# Reading a minibinder interface on polyphenol oxidase

A tryptophan near the end of the target chain offers its broad ring to a strand, a helix and several loop residues of the binder at once. The target is a polyphenol oxidase from Pseudomonadota, possibly a single domain of it, and the binder is a 67-residue miniprotein whose strands pair with the target's own. Every structure and binding verdict here comes from computation, with no experimental measurement behind it.

Target sequence: MGAAHAGWRGLCGGVIERTLDAMTQRLRASGQEADPTWLAWLGPAIGPTCFEVGAEVRQAFIEAAQPGELPATQAAFVEGASADKFFADLYALARLRLARVGCTDVYGGGLCTMTDAERFYSYRRERTTGRMATLIWRAE

Starting binder: RDVAVVRHRGDGVVALAARRPRSVRFLAATVRLEPGRPRPTVVVEVDFDNPSRPSRRLPDSVAAVLR

Folding the sequences together gives this model.
């Protein structure tokens, strides 16, 4: 098992792909399994109604998209309140990168750390916020 | 023991991945880390083999990883 943490730069740069590839290589090197099937969960992040980015961010994801990913990549960005701004769906973009490495059994998304202030801290909402941890473990 | 952890400030996405379970059960959670408190507060939890089971405390061995 493993975890990747991505803002838009890490996500666009392939941190999810590298993390899953490293996990697969470790299993192969240990002789446990040559072709594992991954289950994934997306922990709470800033949601697509709140995560405003510039046009340069949208363009970076479009340029990094594989041909079959392009329609879904474009759909992950919605025109923002001002010119050259977009609301980005980090969950949709993460699902595309998981699918790129064969992980389609993906849970989570649909939460927004910025709007749900009762449950979550959010740096975008408040610069001096507390910290959270997102974790996975094996039950006993 | 076998725990993968990401500490964060809420905005970036965390992708947690495990081998599809056959005989091994995986759990996931997001918690708030509250200085001066003995245990973190669980705000989201997932049991991939029993999703109908609500409100679970972190095992002590898992909570210890966060200190």

Each mutant is made from, and compared with, the incumbent, meaning the best design so far. Swaps always refer to binder residues.

## The loop after the first strand, and the helix

The first mutant combines R9->I with F48->I and is predicted to be tolerated, so the starting design remains the incumbent. Binder R9 sits in a loop beside target R131, where the positive charges may repel. Isoleucine removes that charge and the R131 contact while keeping a backbone hydrogen bond to target Y123. In another loop, binder I48 retains target L39, W41 and I136 and reaches Y107. The binder's second strand loses some hydrophobic contact, so gains and losses may cancel.

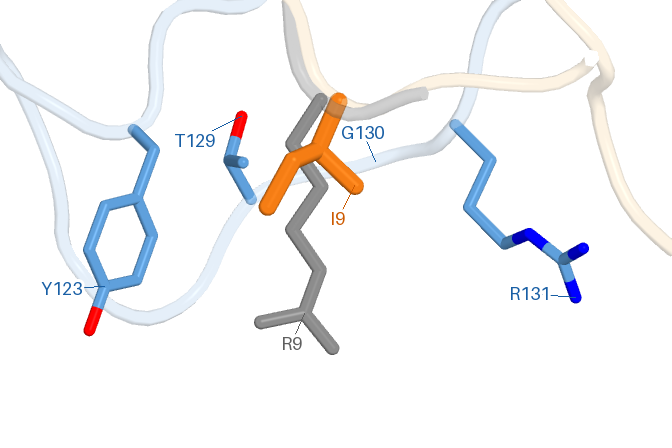
R9->I beside target Y123 and R131, with the old side chain gray, the new one orange and target residues blue. Each close-up shows one of several predicted models, with close polar atoms joined by dashes; only those that persist from model to model count as bonds in the text.

In the binder's helix, V62->L is predicted to be neutral and is not kept. Either side chain rests against target W137, the tryptophan met above. Binder L66 newly touches target L135, and binder D2 reaches target M1 and R138, without a clear benefit.

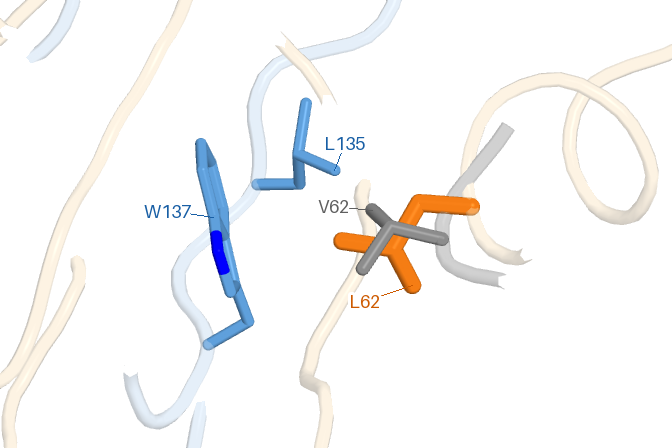
V62->L next to target L135 and W137.

Reversing a charge with R9->D is also predicted to be tolerated, leaving the incumbent in place. Aspartate might be expected to attract target R131, but no salt bridge appears. It holds target Y123 as before, while nearby binder D11 lets go of target I46. Positive, negative and hydrophobic residues thus fare similarly at position 9, suggesting that its charge matters little.

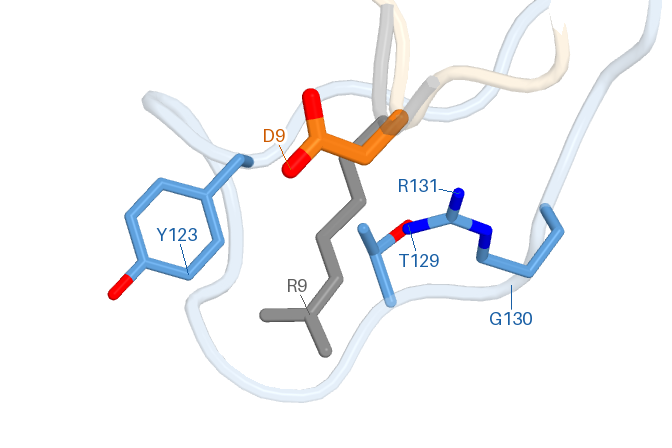
R9->D near target Y123, T129, G130 and R131.

Pairing D11->P with A18->I is predicted to be damaging, and the mutant is dropped. In the binder loop, D11 hydrogen-bonds to target I46, S122, Y123 and R124. Proline has neither a carboxylate nor a backbone NH, and simply leans on target F51 and Y123; its neighbours in the loop lose backbone hydrogen bonds too. On the second strand, binder I18 adds hydrophobic contact with target L39 and I136. The disturbed loop is a plausible cause, although neither swap is tested alone.

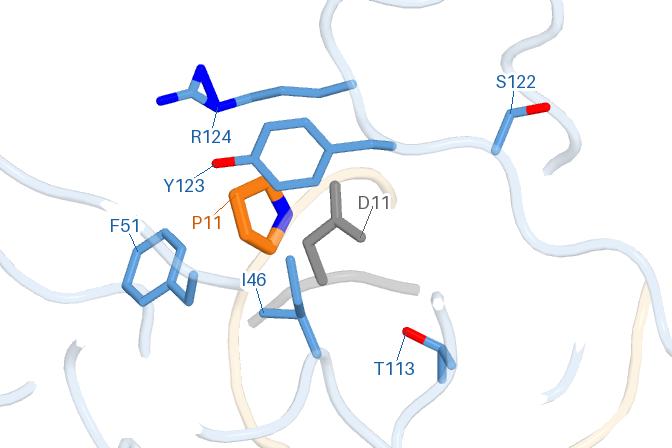
D11->P among target I46, F51, S122, Y123 and R124.

## The strands around target W137, W41 and Y91

The prediction for L27->Q with E34->D is that both together are tolerated, and neither is carried forward. On the binder's third strand, Q27 preserves leucine's contacts with target W137 and A139 and adds a hydrogen bond to W137. In the following loop, D34 hydrogen-bonds to target Y121, which the glutamate only grazes. Binder R19 meanwhile loses its bond to target Q32. Polar groups must give up water to pair, which may explain why the new bonds bring so little.

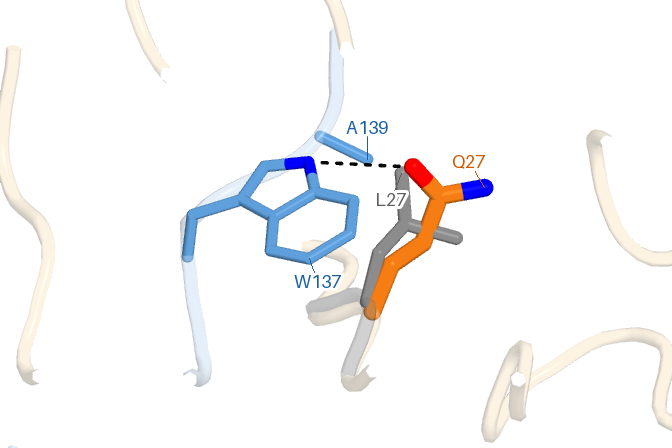
L27->Q alongside target W137 and A139.

V46->L, on the binder's fourth strand, is predicted to be advantageous and gives a new incumbent. Valine touches only target W41, whereas the longer leucine spans W41 and Y107. Binder V44 also gains contact with target L111, and binder R20 with target L39. Because this swap is made alone, the gain belongs to it. The likely reason is that leucine covers more of a nonpolar surface formed by aromatic rings.

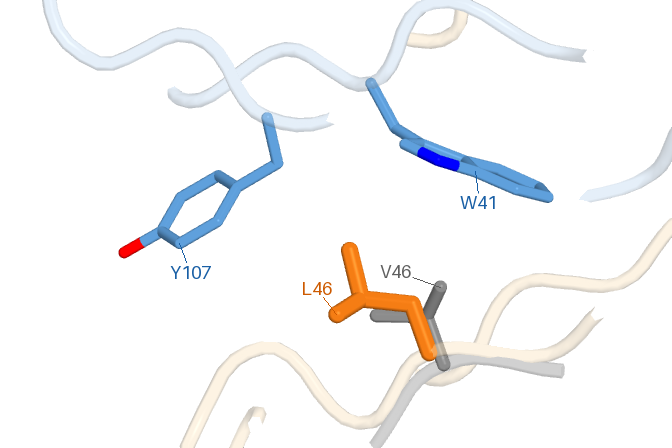
V46->L with target W41 and Y107.

Next come G12->L and V44->A, together predicted to be advantageous, and both join L46 in the incumbent. Binder G12, in the loop before the second strand, hardly engages the target. Leucine settles among target A6, L42, A45, L90 and Y91 and forms a backbone hydrogen bond with A6. In the starting design that bond belongs to binder V13, so the strand appears to slide by one residue, with binder D11 moving from target I46 to H5.

On the fourth strand, binder A44 keeps target W41 and P44 but gives up L111 and F120. The leucine's fit in a hydrophobic pocket is the more obvious explanation, yet the credit can only go to the pair.

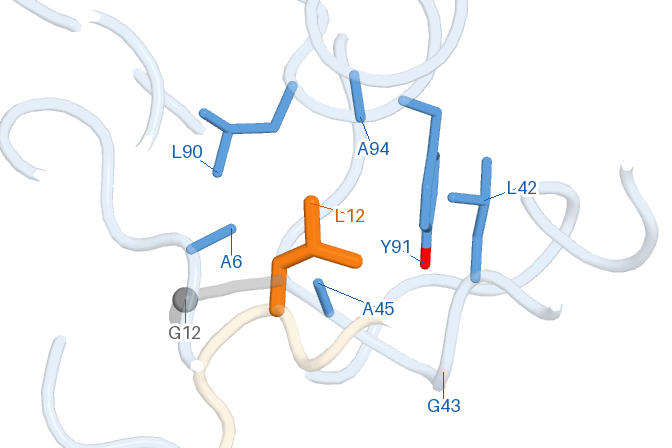
G12->L amid target A6, L42, A45, L90 and Y91.

## Along the target's first and last strands

Adding a hydroxyl through F26->Y is predicted to be tolerated, and the incumbent stands. At this third-strand position either ring lies against target M1 and R138. The hydroxyl finds no hydrogen-bond partner on the target, so the shared ring probably does the work.

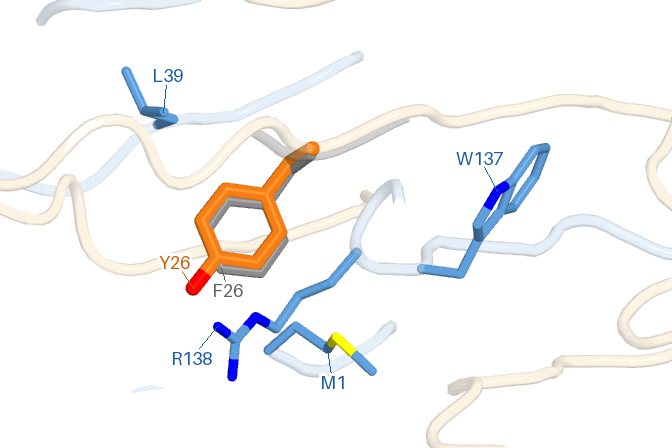
F26->Y near target M1 and R138.

The mutant carrying A4->S and A17->V comes out neutral in the prediction and is set aside. On the first strand, binder S4 keeps its backbone bond to target I136 and trades contact with target G2 for contact with I136. On the second, binder V17 keeps its backbone bond to target L39 and now nestles against M1 and L39. Binder V6 and F48 each lose a little contact. Strand pairing survives at both positions, which may be why the modest extra bulk changes little.

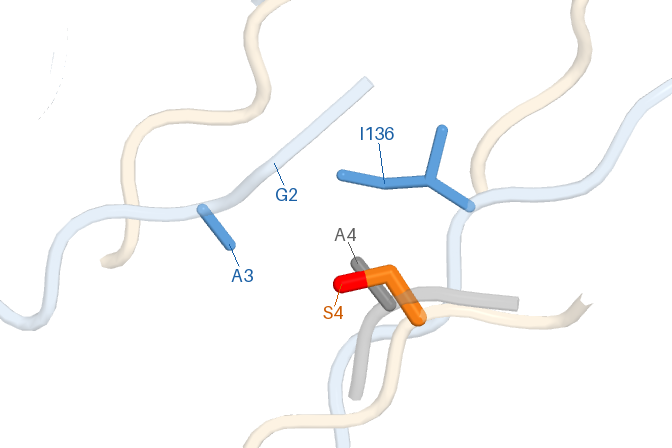
A4->S beside target G2, A3 and I136.

A29->F with P51->I is predicted to be damaging, so neither swap is retained. On the third strand, binder F29 keeps alanine's backbone bond to target L135 and its contact with W137. In a later loop, binder I51 touches target Y107 just as proline does. The contacts do not explain the decline. The large ring could crowd its surroundings, or the loop could miss proline's rigidity.

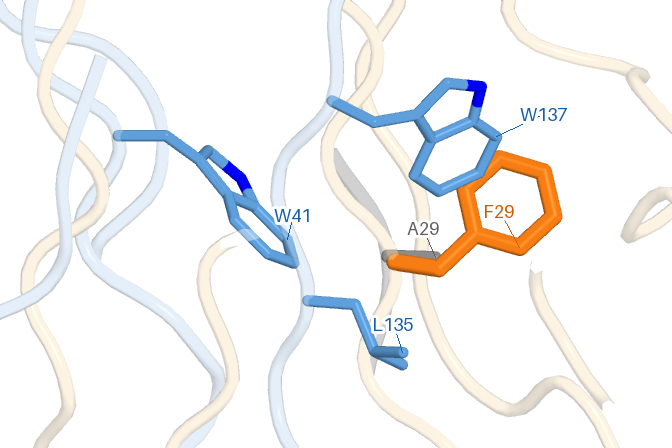
A29->F with target W41, L135 and W137.

Combining L33->W with V43->E is predicted to be tolerated, with no change of incumbent. In its loop, binder W33 holds target R131 and M132 and extends to A133. On the fourth strand, binder E43 loses valine's snug contact with target R119 and F120 and shows a backbone hydrogen bond to R119. That bond also appears in mutants that keep valine, so it does not require glutamate. The two swaps could be individually neutral or could offset each other.

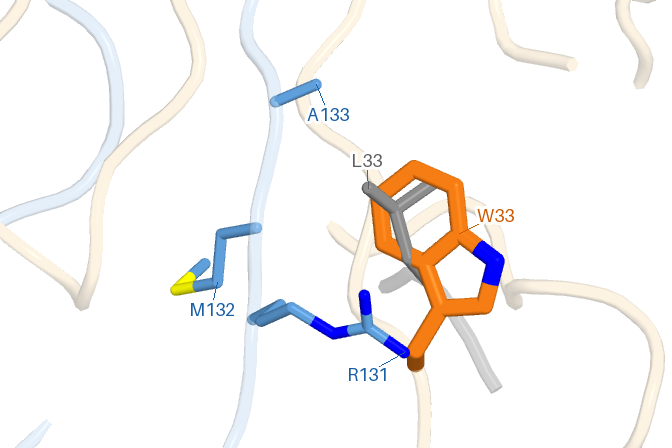
L33->W next to target R131, M132 and A133.

An aromatic swap, L27->F, is likewise predicted to be tolerated and is not adopted. Phenylalanine keeps the backbone bond to target W137 and lies against W137 and A139, while binder R25 loses its nonpolar contact with A139. Since leucine, glutamine and phenylalanine all serve here, the backbone pairing may matter more than the side chain.

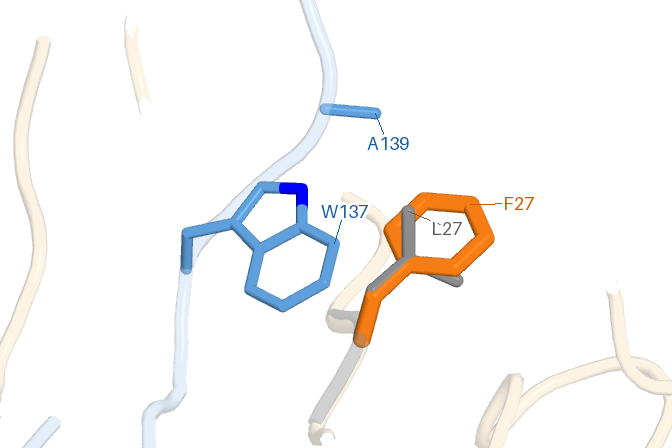
L27->F alongside target W137 and A139.

## The flanks near target Y121, Y107 and W137

For E34->H the predicted effect is neutral, and glutamate stays. This binder loop residue goes from brushing target Y121 to having no stable partner, and binder R32 loses a hydrogen bond to the backbone of target R119. Taken with the earlier aspartate, this suggests that position 34 contributes little.

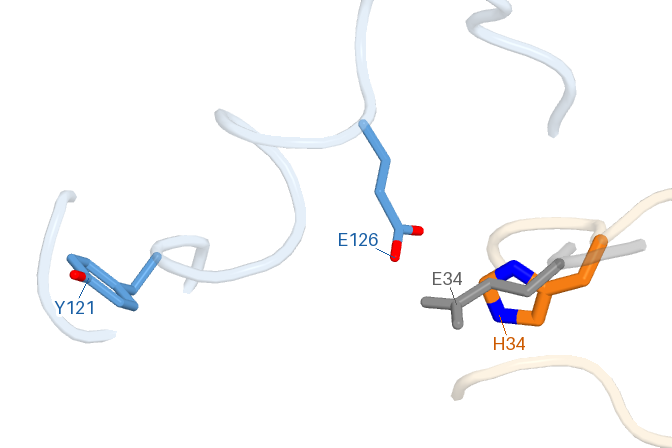
E34->H with target Y121 and E126.

Back in the helix, V62->I is predicted to be tolerated but does not displace the incumbent. Isoleucine meets target W137 as valine does, and no other contact changes. Valine, leucine and isoleucine appear interchangeable here, perhaps because valine already covers the available part of the ring.

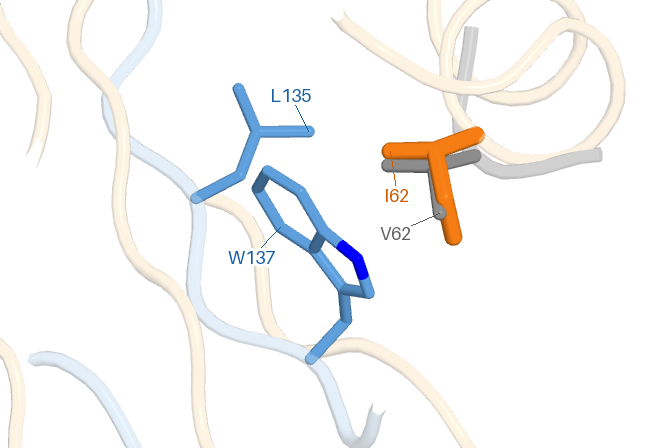
V62->I next to target L135 and W137.

Together, A4->M and P51->F are predicted to be damaging and are discarded. Binder M4 keeps the backbone bond to target I136 and exchanges contact with target G2 for M1 and I136. Binder F51 still touches target Y107, but binder F48 no longer does. Both mutants that replace P51 with a larger hydrophobic residue fare worse, hinting that proline shapes this loop usefully. Each also enlarges a strand alanine, however, so crowding remains an equally open explanation.

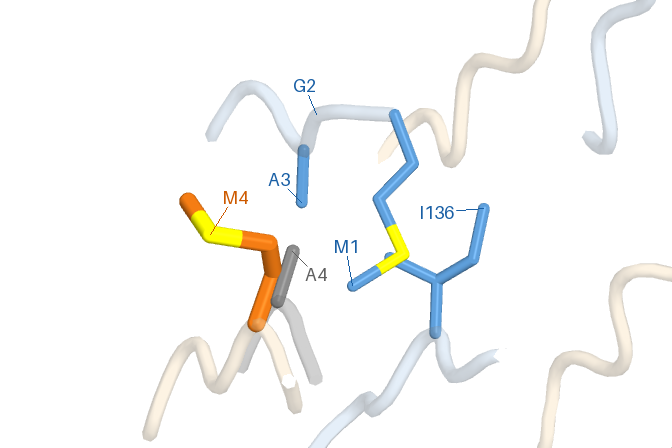
A4->M among target M1, G2, A3 and I136.

The mutant with E45->S and S55->V is predicted to be advantageous and becomes the incumbent. On the binder's fourth strand, position 45 only skims target W41 with either residue. In the loop before the helix, binder S55 has no lasting target contact, whereas V55 joins binder L58, P59 and V62 around target W137. The gain comes even though binder R9 loses its hold on target Y123. Fuller burial of the tryptophan is a reasonable inference, but removing the glutamate's charge may also help.

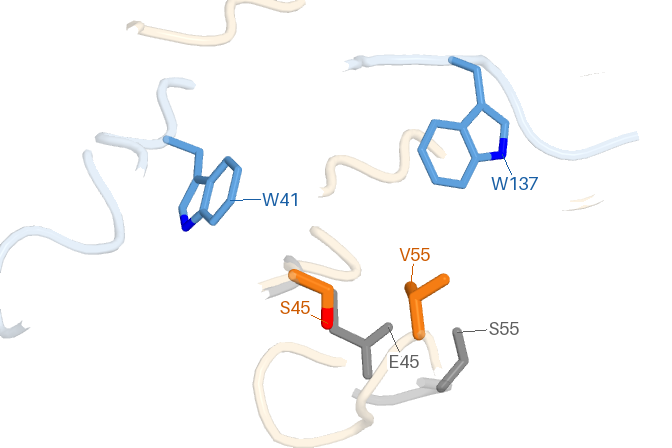
E45->S and S55->V with target W41 and W137.

## The interface as a whole

The best design overall carries G12->L, V44->A, E45->S, V46->L and S55->V. It is predicted to be far better than the starting binder, and its interface is modelled with confidence.

Final binder: RDVAVVRHRGDLVVALAARRPRSVRFLAATVRLEPGRPRPTVVASLDFDNPSRPVRRLPDSVAAVLR

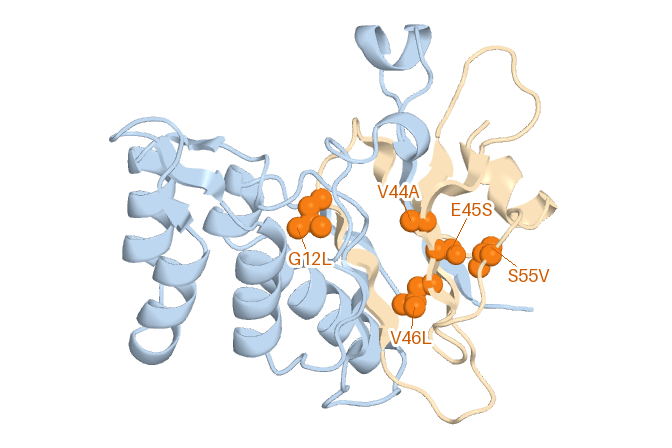
The whole final complex, with the target pale blue, the binder pale orange and side chains that differ from the start shown as orange spheres.

The predictions favor a binder built on backbone pairing. Binder positions 4, 6 and 8 follow one edge of the target's last strand, and positions 25 to 33 follow the other. Binder positions 12 to 19 run between the target's first strand and the strand bearing W41.

On that frame, the favored designs place aliphatic side chains against nonpolar and aromatic target surfaces. Leucine at binder position 46, spanning target W41 and Y107, has the most direct support. Leucine at 12, in the pocket by target L42 and Y91, is favored together with alanine at 44. Valine at 55, against target W137, is favored together with serine at 45. Binder positions 9, 27 and 34 accept varied chemistry, 26 takes phenylalanine or tyrosine, and 62 takes any of the branched aliphatic residues.

The predictions disfavor proline at binder position 11 combined with isoleucine at 18, and replacing binder P51 while putting a bulky residue at 4 or 29. The cautious choice is to keep binder D11 and P51 and to leave positions 4, 18 and 29 small.